# Minibinder variants against ribosomal protein L6

The target was 50S ribosomal protein L6 from Candidatus Heimdallarchaeota archaeon LC_3.

Target sequence: MKYNQIIERRKVEIPDEVTVTIESGKKIVVKGKLGKLEKSFPRVSTYVEIQKEEGKKVLAIWDYFPKKRQKAMVGTIQGLINNMITGVQKGYSYKLKIIYSHFPITVTTAKNGVIITGQYGNREKRFIPIYKGIKTTVKGEDLTLEGNDLEKVSQSAARIQESTKLRGKYSKDPRIFQDGIYIYESGPNV

Starting binder sequence: GMTYKELKEKMAEELRKDDPDVTDEEVLEDLRFFKDNPSAFGYMKGEFPGLTIEEMIKLLKEVDQ

The predicted pose of the binder on its target:
């Protein structure tokens, strides 16, 4: 069955303490107590506008006569903006656990990264880059990444986990095959 | 692991399942969108099982090369 959907519209409520502005080229700027985030949406077919509904500011996001691809994009933009608002209000944390059984793994903080020492007995230090603006805290076997940009925090955490994943013969070594740095908790701060 | 060519082909395949008129340029536009907005991959991850966000970001560096 085919039908004509005239509009796919979604909205994002803007809290009083958060400022959202739309700049040329569909750059969305979100400001809050934890800083400023900007995202550019290079697609030109999707409309965005600041509106007022029942005394509340909302960001309206819509497309006319949408196909599945356009409907998905409207929803994706809604999600990205919600994440930006939460980021500048509350921030995000990713918590990782340093896991080893035979060869101790040491993590130290560095500017825009972390340094890993001791994985599978390797004495050389390995630098894993993370995005700028992310606060890294190491306490024992707990590594915490914090920031206002969910994309940067989540990607930095995923990079650490993926970079410490064992491969080849090491993934089959009974002394170390479970070793690594694993994300165990994540989400907006409360 | 997956190559950029395989990622591009998979993206085109998934987009065309519901809209066979999707052009190659529209596929590239979506890939550029994910390059510019990596967290958007989280909303699409079910269509790319086994591809981590980090792997996807690394591959998408090739989209304009």

All structures and binding outcomes described here were predicted computationally, and none was measured.

## 1. Leu15Val

Leu15Val, in the binder's first helix, had a negative predicted effect relative to the starting design, the initial baseline. Leu15 had rested against target Arg69, and the variant could not be placed reliably on the target. The shorter valine may have lacked the reach to support that arginine.

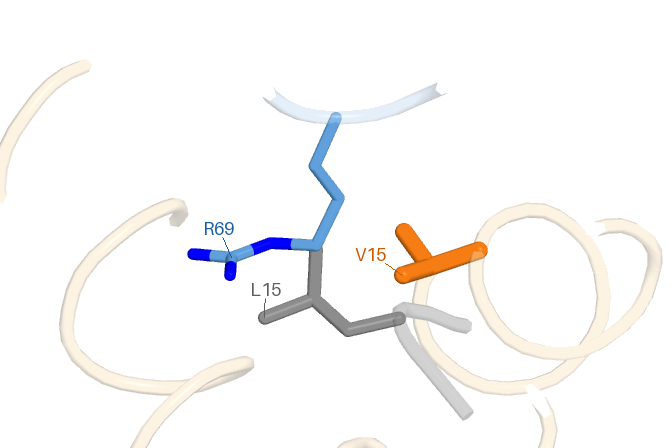
Leu15Val beside target Arg69, with the old side chain in gray, the new one in orange and target residues in blue. Throughout, dashed lines are the polar contacts of just the one model drawn; the description keeps to bonds found in a majority of the models.

## 2. Asp30Glu, Asn37Ala and Ile53Val

Together, Asp30Glu, Asn37Ala and Ile53Val lowered predicted affinity. In the baseline, Asp30 in helix 2 formed a salt bridge with target Arg69, loop residue Asn37 touched target Leu80, and Ile53 in helix 4 had no consistent partner. The variant's binding mode was uncertain, and no single swap could be blamed.

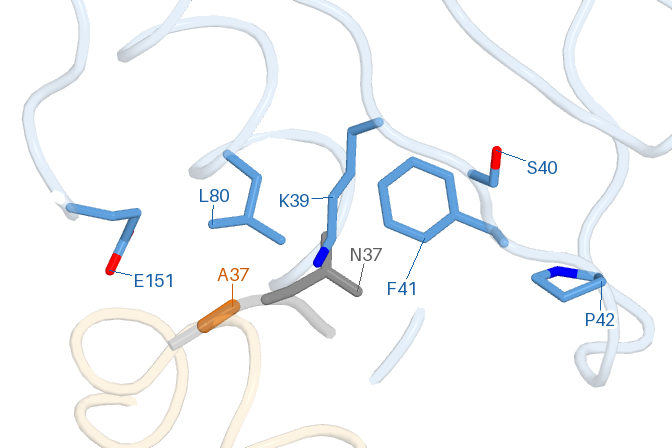
Asn37Ala amid target Lys39, Ser40, Phe41, Pro42, Leu80 and Glu151.

## 3. Tyr43Asp, Thr52Ser and Ile57Lys

The combination of Tyr43Asp, Thr52Ser and Ile57Lys was predicted to diminish binding. Binder Tyr43 in helix 3 had hydrogen-bonded to target Asn83 and the Gly79 backbone, while Ile57 in helix 4 lay against target Gln155. Loop residue Thr52 made no lasting contact. No dependable complex emerged, perhaps because charged groups had replaced two largely nonpolar interface side chains.

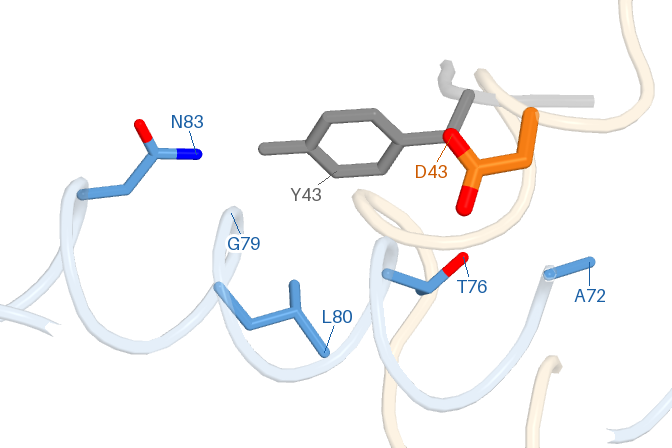
Tyr43Asp overlaid on the earlier design's pose, near target Ala72, Thr76, Gly79, Leu80 and Asn83.

## 4. Glu14Tyr, Lys17Asp and Asn37Tyr

With Glu14Tyr, Lys17Asp and Asn37Tyr, predicted affinity was much higher, and this variant became the baseline. Helix 1 positions 14 and 17, previously unengaged, both met target Lys68, the aspartate through a salt bridge. Tyr37 kept asparagine's contact with target Leu80, reached Lys39 and Glu151, and hydrogen-bonded to the target's Ser40 backbone. Binder Glu54 also gained a hydrogen bond to target Tyr94. Added aromatic surface and better charge matching probably helped, although the swaps' contributions were not separated.

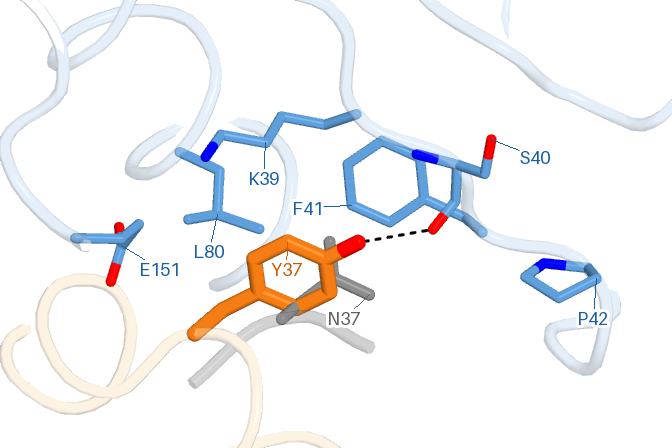
Asn37Tyr amid target Lys39, Ser40, Phe41, Pro42, Leu80 and Glu151.

## 5. Leu15Tyr

Leu15Tyr was predicted to boost binding and was carried forward. Like leucine, tyrosine lay against target Arg69, but its broad ring may have better suited the flat, positively charged guanidinium group. The gain came even though binder Asp19 lost its salt bridge to target Lys67 and binder Asp30 no longer nestled against Arg69.

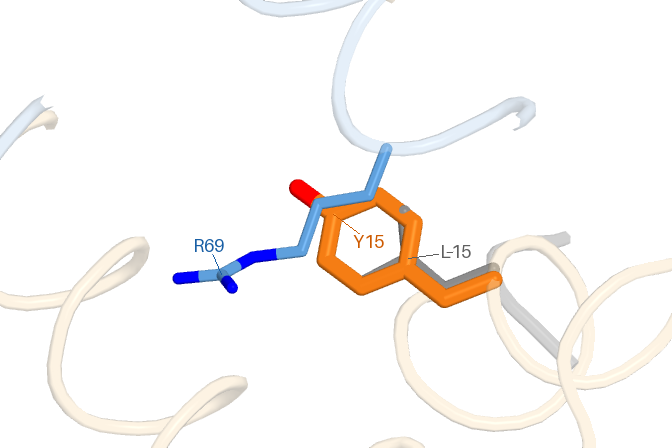
Leu15Tyr beside target Arg69.

## 6. Tyr15Phe, Tyr37Leu and Glu54Asp

The predicted effect of Tyr15Phe, Tyr37Leu and Glu54Asp was strongly negative. Phe15 still contacted target Arg69, but Leu37 held none of tyrosine's contacts. In helix 4, the shorter Asp54 lost the hydrogen bond to target Tyr94 and only grazed Ala158, Gln161 and Ile183. The losses at positions 37 and 54 plausibly outweighed a new salt bridge between binder Glu29 and target Arg43.

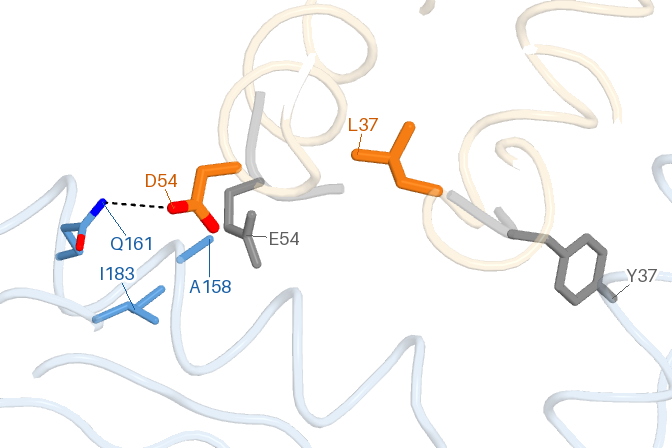
The Tyr37Leu and Glu54Asp variant near target Ala158, Gln161 and Ile183, with the old binder overlaid on the new pose.

## 7. Phe34Tyr, Asp36Arg and Ile53Leu

Phe34Tyr, Asp36Arg and Ile53Leu jointly gave higher predicted affinity, and all three entered the baseline. In helix 2, Tyr34 kept the ring's contact with target Thr76 and added a hydrogen bond to it, while Arg36 remained as peripheral as the aspartate had been. Leu53 settled against target Leu150 and Ser154, where isoleucine had only brushed the surface. Binder Lys58 also gained a salt bridge to target Glu162. Any of these changes could have contributed.

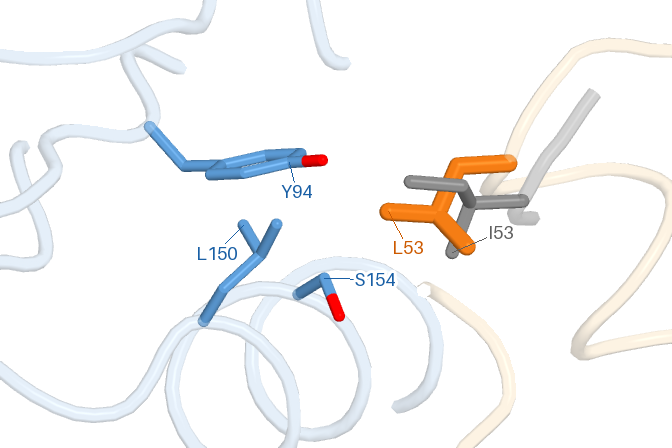
Ile53Leu near target Tyr94, Leu150 and Ser154.

## 8. Tyr43Arg

Tyr43Arg was predicted to diminish binding sharply and was not kept. The binder's tyrosine had by now come to lie over target Ala72 and Gly75. Arginine contacted Gly75 and Thr76 instead, hydrogen-bonding to the Gly75 backbone. Meanwhile, binder Glu26 lost its salt bridge to target Arg69, and binder Tyr34 and Ser39 lost hydrogen bonds to target Thr76 and Asn83, respectively. A neutral ring seemed to suit these small helical residues better than a charged side chain.

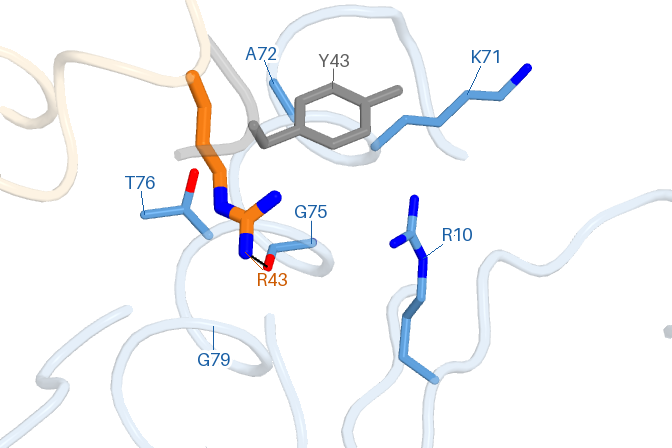
Tyr43Arg near target Arg10, Lys71, Ala72, Gly75, Thr76 and Gly79.

## 9. Tyr14Glu, Asp24Glu and Arg36Glu

Predicted affinity was lower with Tyr14Glu, Asp24Glu and Arg36Glu. Glu14 traded the ring's contact with target Lys68 for a salt bridge. Position 24 in helix 2 stayed out of the interface, and Glu36 lost arginine's marginal contacts with target Ser40, Pro42 and Gln155. An exposed ion pair may have been worth less than a ring along the lysine, though the other swaps clouded that inference.

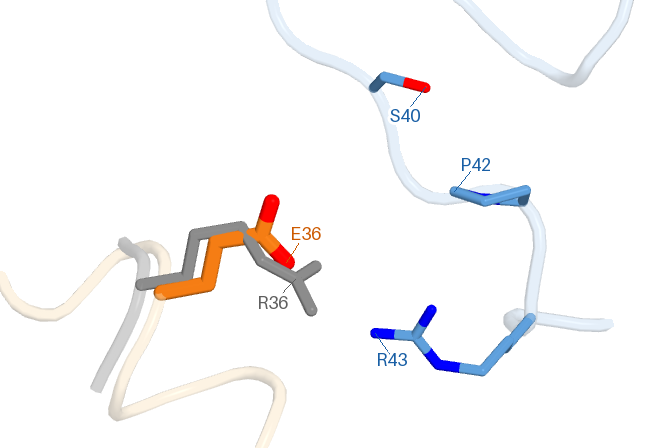
Arg36Glu near target Ser40, Pro42 and Arg43.

## 10. Tyr14Phe

Tyr14Phe left predicted affinity essentially unchanged, so the baseline kept tyrosine. Both rings rested against target Lys68, suggesting that the hydroxyl added little here.

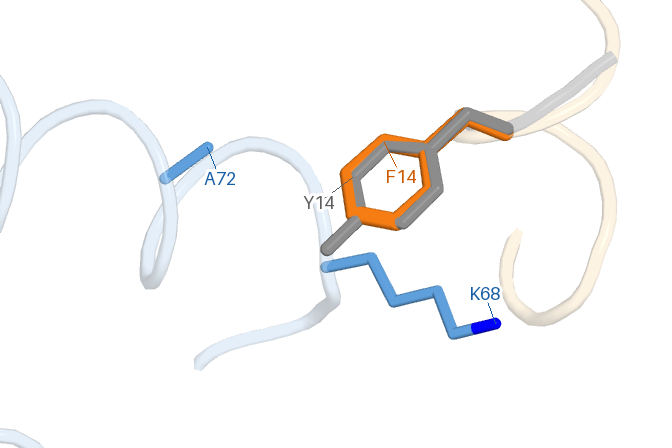
Tyr14Phe near target Lys68 and Ala72.

## 11. Asp30Glu

On its own, Asp30Glu had a large negative predicted effect. The binder shifted, and Glu30 met target Tyr3 and Asn4 in place of aspartate's salt bridge to Arg69. Binder Glu29 also lost its bridge to Arg69, and binder Phe33 and Tyr34 lost, respectively, their packing and hydrogen bond with target Thr76. Since the charge was unchanged, side-chain length appeared to matter, in keeping with variant 2.

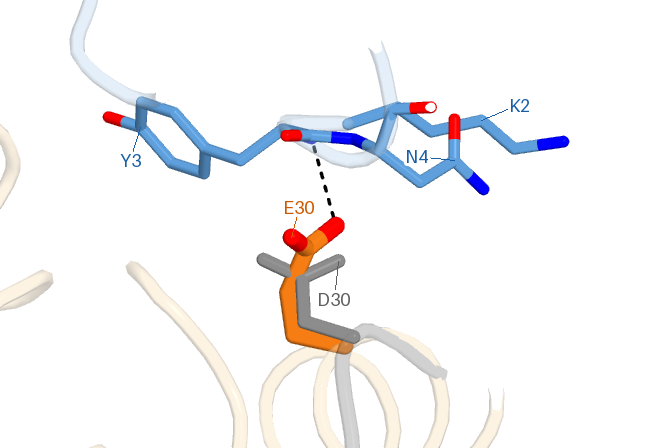
Asp30Glu near target Lys2, Tyr3 and Asn4, with the old binder overlaid on the new pose.

## 12. Glu26Gln

The predicted effect of Glu26Gln, in helix 2, was neutral, and the swap was not adopted. Glutamine still lay against target Arg69 but gave up the salt bridge. Binder Glu29 and Asp30 may have supplied enough countercharge.

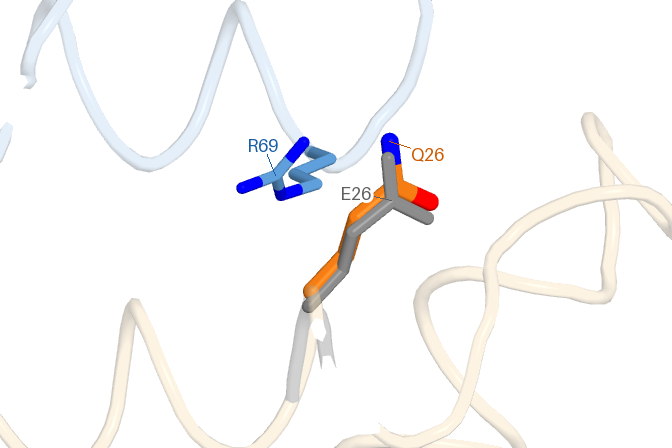
Glu26Gln beside target Arg69.

## 13. Phe33Tyr

Predicted affinity was about the same after Phe33Tyr, also in helix 2, and the baseline stood. Phenylalanine had contacted target Phe41, Met73 and Thr76. Tyrosine exchanged Met73 for Pro42 and hydrogen-bonded to the target's Ser40 backbone, while binder Asp30 and Tyr34 picked up Met73. This largely nonpolar patch apparently accepted either ring.

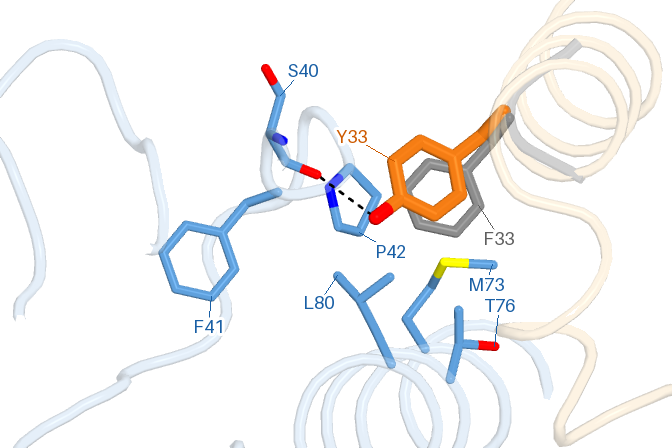
Phe33Tyr amid target Ser40, Phe41, Pro42, Met73, Thr76 and Leu80.

## 14. Tyr15Glu

Tyr15Glu was predicted to diminish binding. Glutamate kept contact with target Arg69 and added a salt bridge, while binder Ala40 parted from target Leu80. With acidic partners already around the arginine, another charge was probably less useful than a large ring, consistent with tyrosine outperforming leucine and leucine outperforming valine.

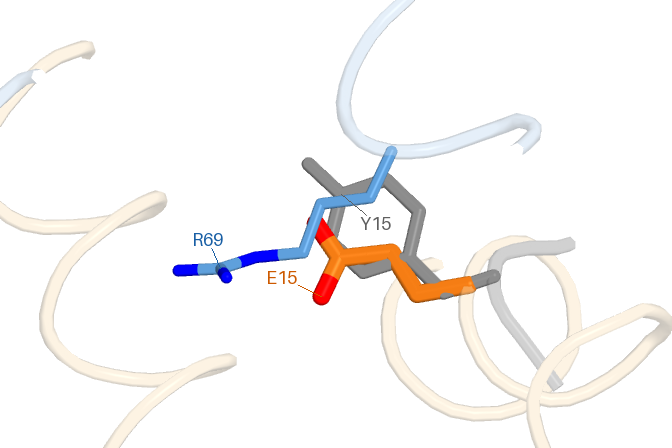
Tyr15Glu beside target Arg69.

## 15. Glu26Trp, Pro38Ala and Met44Gln

Glu26Trp, Pro38Ala and Met44Gln together gave much lower predicted affinity. Glu26 had paired with target Arg69, whereas in helix 3 Pro38 only skimmed target Glu151 and Gln155, and Met44 only Ala72. The variant's placement was unreliable, so contacts could not explain the result. Because glutamine was tolerated at position 26, tryptophan's bulk was a likelier problem than the lost charge, though the helix 3 swaps may also have mattered.

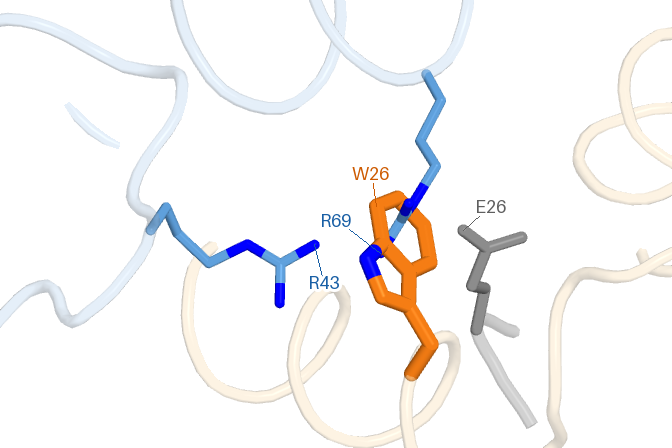
Glu26Trp overlaid on the earlier design's pose, near target Arg43 and Arg69.

## 16. Glu26Trp, Phe33Met and Pro38Tyr

For Glu26Trp with Phe33Met and Pro38Tyr, the predicted effect was strongly negative. No trustworthy arrangement was found for this variant, which lacked both Glu26's charge beside target Arg69 and the ring against target Phe41, Met73 and Thr76. Like variant 15, it introduced Trp26 and removed Pro38, so neither change could be singled out.

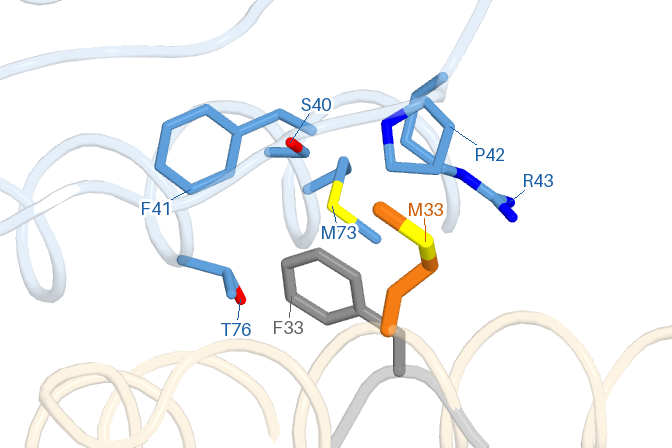
Phe33Met overlaid on the earlier design's pose, amid target Ser40, Phe41, Pro42, Arg43, Met73 and Thr76.

## Final design and target preferences

The best design was variant 7, which carried Glu14Tyr, Leu15Tyr, Lys17Asp, Phe34Tyr, Asp36Arg, Asn37Tyr and Ile53Leu. Its interface was modelled with confidence, and its predicted affinity was much higher than that of the starting design.

Final binder sequence: GMTYKELKEKMAEYYRDDDPDVTDEEVLEDLRFYKRYPSAFGYMKGEFPGLTLEEMIKLLKEVDQ

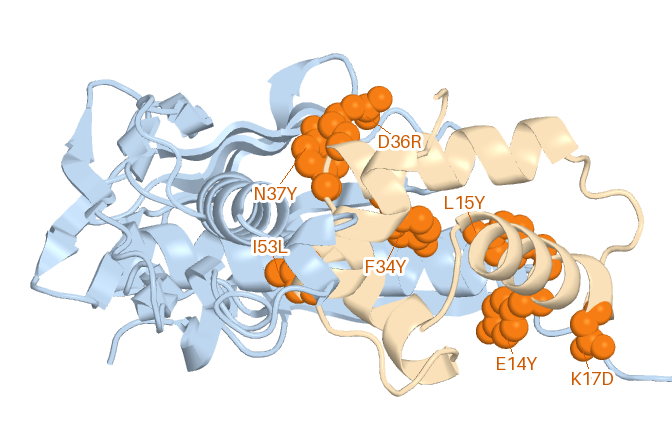
The final complex, with the target in pale blue, the binder in pale orange and side chains that differ from the start as orange spheres.

The predictions favored meeting target Lys68 and Arg69 with both rings and acids: tyrosine or phenylalanine at binder position 14, tyrosine at 15, and the short aspartate at 30. Asp17 and Glu29 supplied further countercharge, while position 26 accepted glutamate or glutamine.

Across the target surface spanning Phe41 and Ala72 to Leu80, they favored aromatic side chains: phenylalanine or tyrosine at binder position 33, and tyrosines at 34, 37 and 43. In helix 4, nonpolar Leu53 and Ile57 covered target Leu150 to Ala158, beside the salt bridge from binder Lys58 to target Glu162. Support for positions 17, 34, 37, 53 and 57 came only from combined swaps.

The predictions argued against valine or glutamate at binder position 15, lengthening Asp30, and placing a charge at 43. Less certainly, they disfavored losing the rings at 14 and 37, introducing tryptophan at 26, and replacing Pro38.